User: How can a binder grip a surface that mixes acidic side chains, hydrophobic patches and exposed backbone? The target is L-rhamnose mutarotase from Eubacteriales.

Target sequence: MEKRVWTGKILPGKLEEYIRTHQQIWPEMTEALNTQGIHNYTIWNNNDTVIGYYECESLQYADKVKQESEICKRWAELMGGIMVLDAEPETNEIKSYQQIFGHK

Starting 80-residue minibinder: SNNYGSARVKELLAGIEENGKAEIAKALREDLEAAKKGKLSPEELKEEFKKEFKKLRKTTKSKKAFFLFRRAFNVLFYYI

Predicted complex (target, then binder):
């Protein structure tokens, strides 16, 4: 089992839209998450900060399926007007987070 | 299946141009056209974008141009 944490910022004035799009998630997007093998996906918000966490069998497989998914591309287009992922300032790679503790 | 022709990406690149980075915006547009024609793989396109990012870092004082670039990068190469 592999895990991912990501963080981002909601664009000014876009919080209500961000919440609505997730509470009314497209059925096709739910199917896309399942095809990626993603489970236990949660997204948390305070002010303009968002934090996501999910689990899957393989991050490499999930990312490949996502990159090939038409629904995920439509989702990325929508999200591009609502939020931005945090990135490393030197390379613009999406910030990655190390797990430093776990309790079953 | 890609977002190379998306209206969102076009807007963001125009914003980069409007913020004084017309040469970078032009290079990114050319890379997108090449990728649409199959002349660049998705991985090669991402590397070309990273090269333009390095140029942006060297030549800009504008936080707006960095933010616009990051949003475009997210739409094209996202991990959500």
């Amino acid at each position: 089992m592999e895990k991912r944490v990501w963080t981002g910022k909601i664009l000014p004035g876009k919080l209500e839209e961000y919440i609505r799009t997730h509470q009314q998630i497209w059925p096709e997007m739910t199917e896309a998450l399942n095809t990626q093998g993603i489970h236990n996906y949660t997204i948390w918000n305070n002010n303009d900060t968002v934090i996501g966490y999910y689990e899957c069998e393989s991050l490499q497989y999930a990312d490949k399926v996502k990159q090939e998914s038409e629904i995920c591309k439509r989702w990325a287009e929508l999200m591009g007007g609502i939020m931005v992922l945090d990135a490393e300032p030197e390379t613009n790679e999406i910030k990655s987070y190390q797990q430093i503790f776990g309790h079953k | 299946s890609n977002n190379y022709g998306s209206a969102r990406v076009k807007e963001l690149l125009a914003g980069i141009e409007e913020n004084g980075k017309a040469e970078i915006a032009k290079a990114l547009r050319e890379d997108l056209e090449a990728a649409k024609k199959g002349k660049l793989s998705p991985e090669e396109l991402k590397e070309e974008f990273k090269k333009e990012f390095k140029k942006l870092r060297k030549t800009t004082k504008s936080k707006k141009a960095f933010f616009l670039f990051r949003r475009a990068f997210n739409v094209l190469f996202y991990y959500i």

Reply: In general, it must cover the nonpolar patches while offering partners to the polar groups it takes out of water. All structures and binding outcomes here are computed, not measured.

User: Would the binder mutant with p.Tyr79Phe and p.Ile80Val be preferred over the starting design, our reference?

Reply: No; neither is predicted to bind better. In the binder's C-terminal loop, residue 79 moves from target Ile94 to Ala76. Residue 80 trades packing against target Met83 and Leu85 for a backbone hydrogen bond to Trp75.

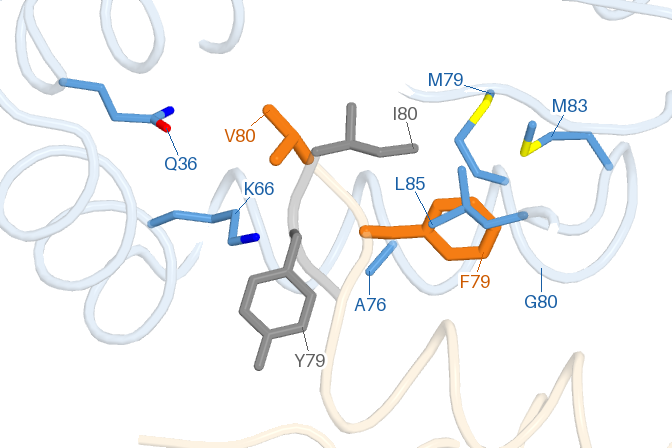
Mutations p.Tyr79Phe and p.Ile80Val, with the old binder overlaid on the new pose: old side chains gray, new ones orange, and target residues including Ala76, Met83 and Leu85 blue. These views use one predicted model apiece and draw its polar contacts as dashes; the discussion ignores those that don't recur across predictions.

User: Does p.Lys50Arg show enhanced affinity over the reference?

Reply: No, predicted affinity is comparable. Either cation pairs with target Glu93 from helix 3, although binder Arg57 loses its salt bridge to target Glu90.

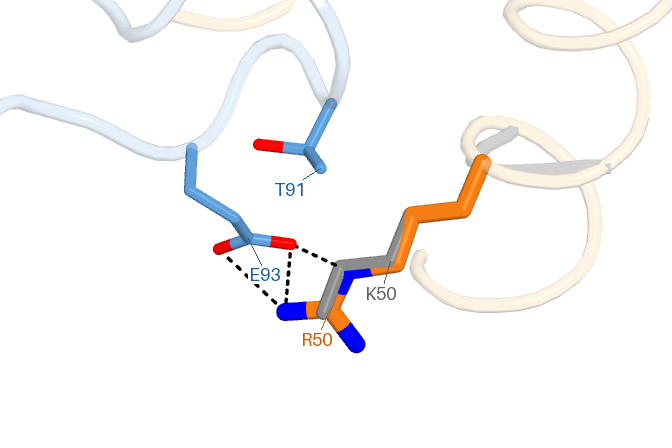
Mutation p.Lys50Arg beside target Thr91 and Glu93.

User: Will p.Ser6Val with p.Tyr79Phe let the binder engage more strongly?

Reply: No, far less strongly in the prediction. Binder Ser6 originally hydrogen-bonds to target Glu77, and Tyr79 meets target Ile94; the mutant cannot be placed reliably. Phe79 is tolerated in the earlier pair, so suspicion falls on Val6, though it is not tested alone.

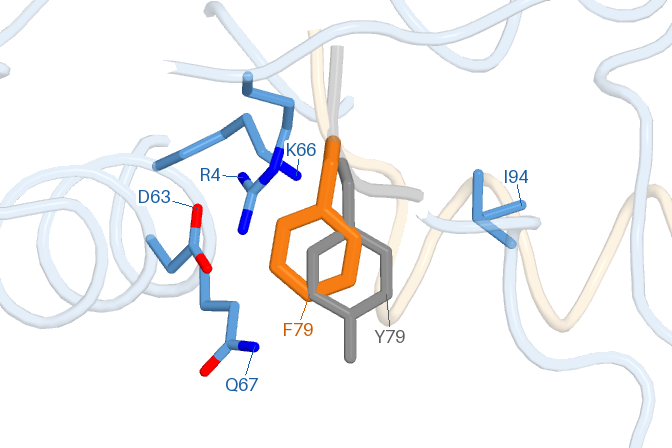
Mutation p.Tyr79Phe near target Lys66, Gln67 and Ile94.

User: Would p.Ala7Phe be preferred?

Reply: No; the two are expected to bind alike. Either side chain on helix 1 only grazes target Glu77, so the ring apparently adds little. Binder Arg57 again loses its salt bridge.

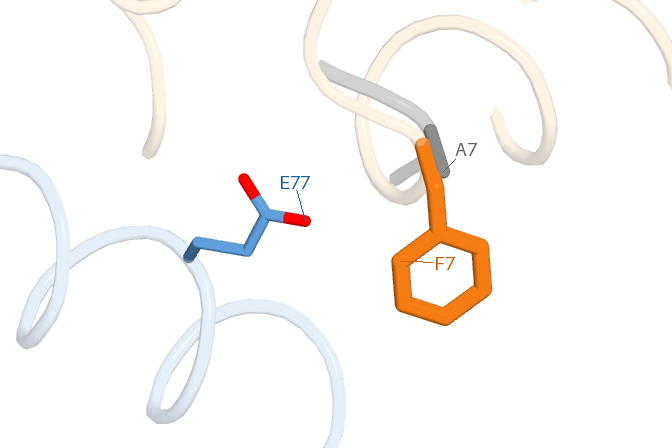
Mutation p.Ala7Phe beside target Glu77.

User: Does p.Ile80Met enhance affinity?

Reply: No, computed affinity is comparable. The binder's last residue leaves target Met83 and Leu85 for Trp6, plausibly an even exchange of hydrophobic contacts.

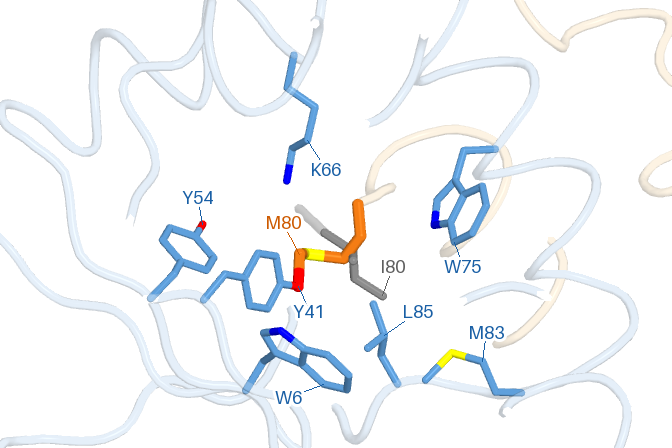
Mutation p.Ile80Met near target Trp6, Met83 and Leu85.

User: Will p.Phe67Ser make it engage more strongly?

Reply: Yes, more strongly as modelled, and this becomes the reference. On helix 4, Phe67 rests against target Leu11 and Val84, whereas serine hardly reaches Leu11. Binder Ser1 and Ser6 lose hydrogen bonds, with Ser6 now packing against target Glu77. These contacts do not explain the gain.

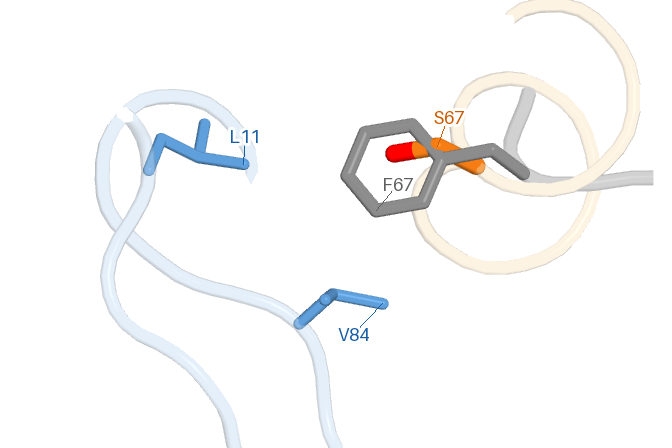
Mutation p.Phe67Ser beside target Leu11 and Val84.

User: Would p.Ala7Phe with p.Arg8Gln be preferred over this reference?

Reply: No, the reference is predicted to bind far better. Binder Arg8 hydrogen-bonds with target Glu77 and lies across Glu77, Gly80 and Gly81. Glutamine reaches only Gly80, Phe7 finds no stable partner, and binder Asn3 releases target Lys73. Since p.Ala7Phe alone is neutral in the starting design, losing arginine is the likelier cause.

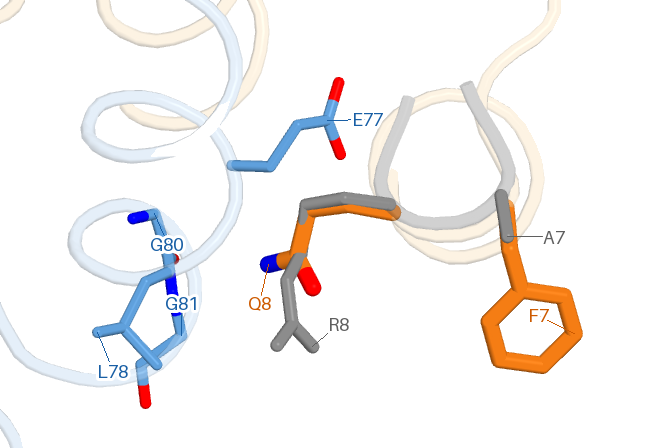
Mutations p.Arg8Gln and p.Ala7Phe near target Glu77, Gly80 and Gly81.

User: Does p.Arg71Met with p.Val75Gln enhance affinity?

Reply: No, predicted affinity is greatly diminished. On helix 4, Arg71 covers target Leu11 and Val84 and hydrogen-bonds to the Gly80 backbone, while Val75 sits against target Ala76 and Glu77. The mutant has no dependable pose, and the two effects cannot be separated.

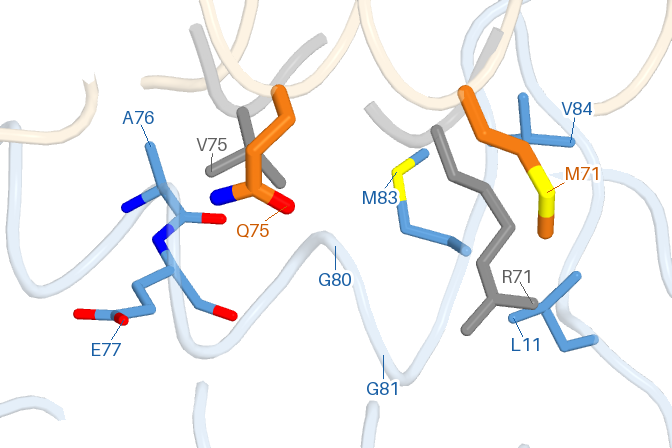
Mutations p.Arg71Met and p.Val75Gln near target Leu11, Glu77, Gly80 and Val84.

User: Will p.Ser1Gln with p.Lys46Gln strengthen engagement?

Reply: No, modelled engagement is weaker. Binder residue 1 keeps its backbone hydrogen bond to target Lys73 and adds one to Glu70. On helix 3, Gln46 gives up lysine's salt bridge to target Glu93, and packing against target Asn92 and Glu93 is lost elsewhere. The missing charge may matter, but neither mutation is isolated.

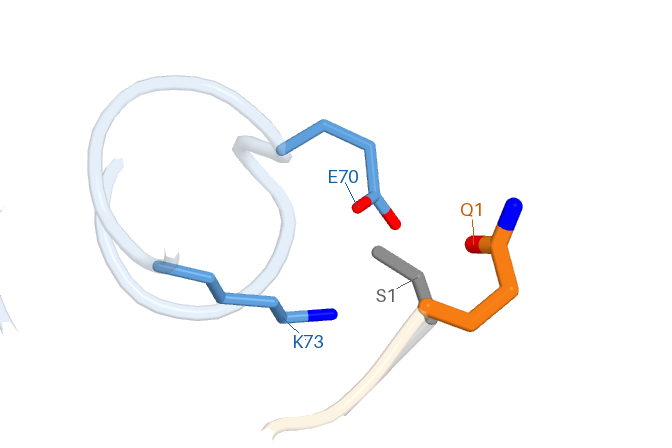
Mutation p.Ser1Gln beside target Glu70 and Lys73.

User: Would p.Arg57Tyr be preferred?

Reply: No; neither has a predicted edge. This helix 3 residue loses its salt bridge to target Glu90 but lies against both Pro89 and Glu90, which may compensate. Binder Lys46 also loses its bridge to target Glu93, so that pairing seems dispensable here.

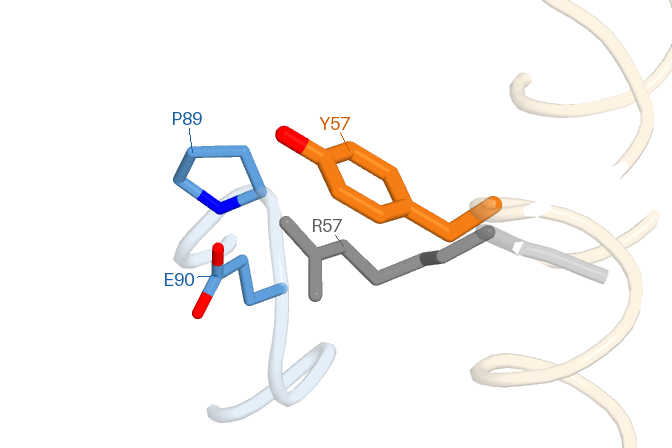
Mutation p.Arg57Tyr beside target Pro89 and Glu90.

User: Does p.Phe53Asn with p.Tyr79Trp enhance affinity?

Reply: Yes, computed affinity is enhanced, and both join the reference. On helix 3, Phe53 spans the target loop from Pro89 to Asn92; asparagine instead hydrogen-bonds to the backbone of Pro89 and Glu90. Binder residue 79 shifts from target Lys66, Ala76 and Met79 to packing against Lys66 and Trp75. An amide suits exposed backbone and an indole offers a broad surface, but either could supply the gain.

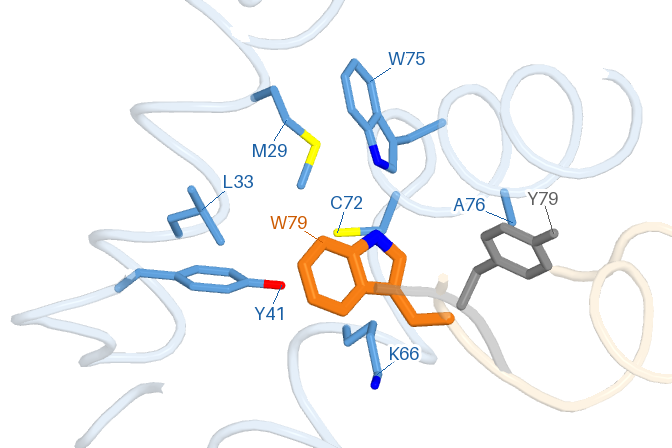
Mutation p.Tyr79Trp near target Lys66, Trp75 and Ala76.

User: Will p.Asn2Asp with p.Lys50Phe let it engage more strongly?

Reply: No, less strongly by prediction. Binder residue 2 loses its backbone hydrogen bond to target Lys73. Phe50 still meets target Thr91 but cannot form lysine's salt bridge with Glu93. Both mutations make the binder more negative, which may suit this acidic site poorly.

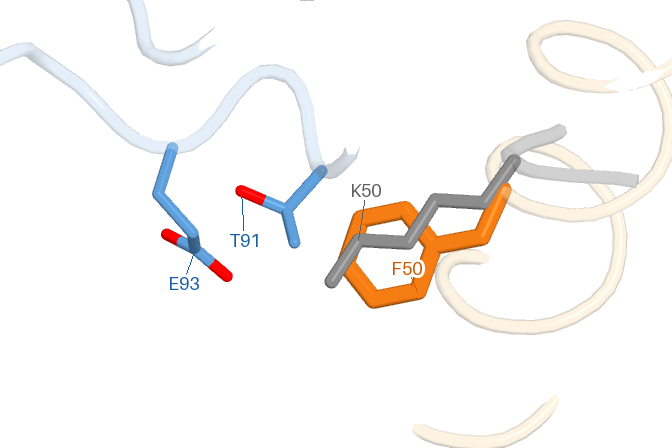
Mutation p.Lys50Phe beside target Thr91 and Glu93.

User: Would p.Arg57Tyr be preferred on the current reference?

Reply: No; expected binding is again similar. Tyrosine replaces arginine's hydrogen bond to the target Pro89 backbone with packing that extends to Glu90. Neighboring contacts rearrange, and binder Lys46 again loses its salt bridge without net cost.

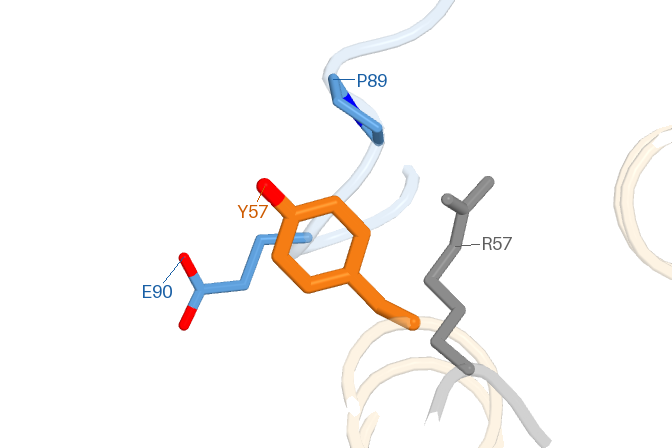
Mutation p.Arg57Tyr with target Pro89 and Glu90.

User: Does p.Asn53Arg enhance affinity?

Reply: No, predicted affinity is diminished. Arginine keeps the hydrogen bond to target Pro89 and exchanges Glu90 for Asn92. However, binder Arg57, Phe69 and Arg70 lose packing against the same target loop, suggesting that the longer side chain disturbs its neighbors.

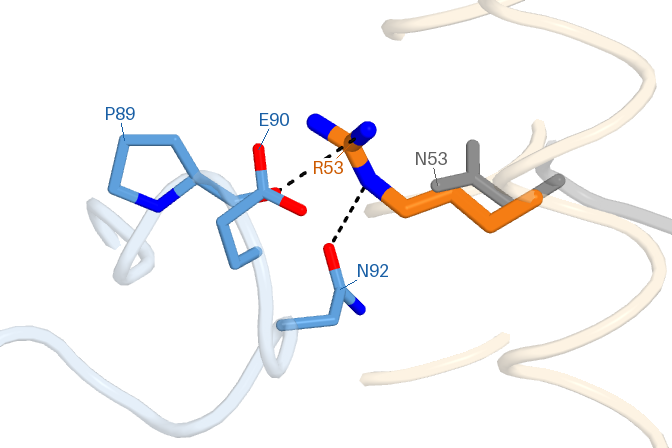
Mutation p.Asn53Arg near target Pro89, Glu90 and Asn92.

User: Will p.Asn53His with p.Arg70Leu strengthen engagement?

Reply: No, computed engagement is far weaker. His53 touches target Asn92 but lacks asparagine's bonds to the loop backbone. On helix 4, Leu70 retains packing against target Val84 and Ala87 but loses arginine's hydrogen bonds to Ala87 and Asn92. These polar losses may add up, though each mutation's share is unknown.

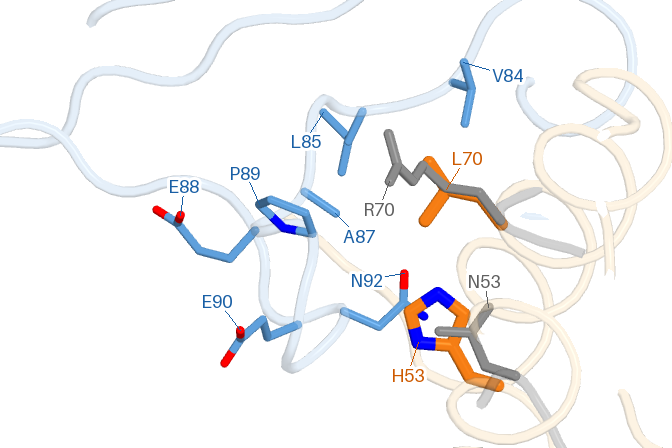
Mutations p.Arg70Leu and p.Asn53His near target Val84, Ala87, Pro89 and Asn92.

User: Would p.Phe73Met be preferred?

Reply: Yes, it is predicted to bind better and becomes the reference. On helix 4, Phe73 presses against target Asn92, which methionine only brushes. Binder Asn53 now packs there, giving up its hydrogen bonds to the target backbone. A slimmer, flexible side chain may let the loop settle better.

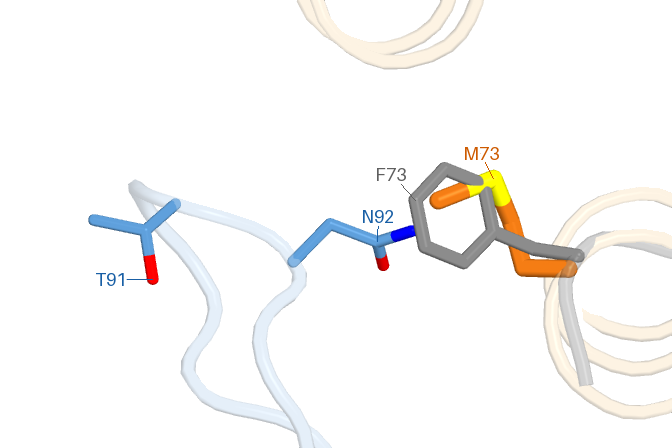
Mutation p.Phe73Met beside target Thr91 and Asn92.

User: Does p.Met73Trp enhance affinity?

Reply: No, modelled affinity is diminished. Tryptophan gains packing against target Asn92 and a hydrogen bond to its backbone, but binder Asn53 loses its packing there, and Lys46 and Lys50 both lose their bridges to target Glu93. Bulk here seems to cost more than it earns.

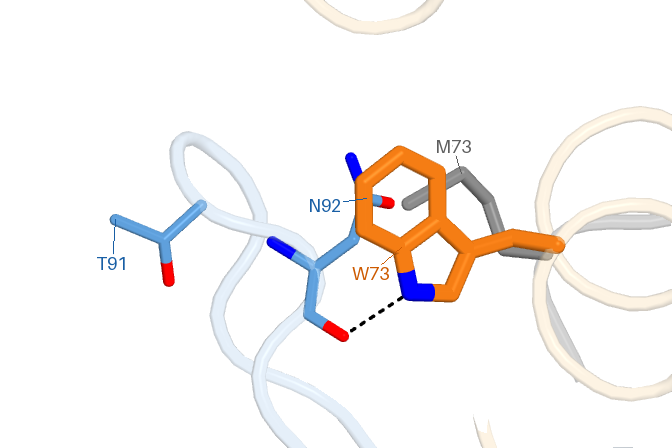
Mutation p.Met73Trp beside target Thr91 and Asn92.

User: Which design is best overall?

Reply: The one carrying p.Phe53Asn, p.Phe67Ser, p.Phe73Met and p.Tyr79Trp. It is predicted to bind far better than the start, with a confidently modelled interface.

Final sequence: SNNYGSARVKELLAGIEENGKAEIAKALREDLEAAKKGKLSPEELKEEFKKENKKLRKTTKSKKAFSLFRRAMNVLFYWI

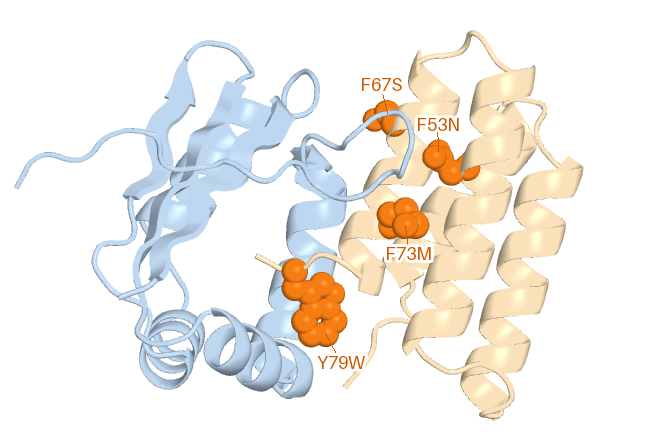
The final complex, with the target pale blue, the binder pale orange and side chains that differ from the start as orange spheres.

User: What does this target want from a binder?

Reply: The predictions favor arginine at binder position 8, against target Glu77, Gly80 and Gly81, and positive charge facing target Glu93, with either lysine or arginine at binder position 50. They also favor keeping binder Ser6 and Val75 near target Glu77, and binder Arg70 and Arg71 over target Val84, although that evidence comes from paired mutations.

Facing the target loop from Pro89 to Asn92, they favor modest size: asparagine at binder position 53 and methionine at 73, while 57 accepts arginine or tyrosine. Serine is preferred to phenylalanine at 67. The binder's tail suits hydrophobic side chains, with tryptophan at 79, favored together with Asn53, and some latitude at 80.

The predictions argue against adding bulk at 53 or 73, stripping positive charge from several parts of this interface, and assuming that more contact from one side chain makes a better binder.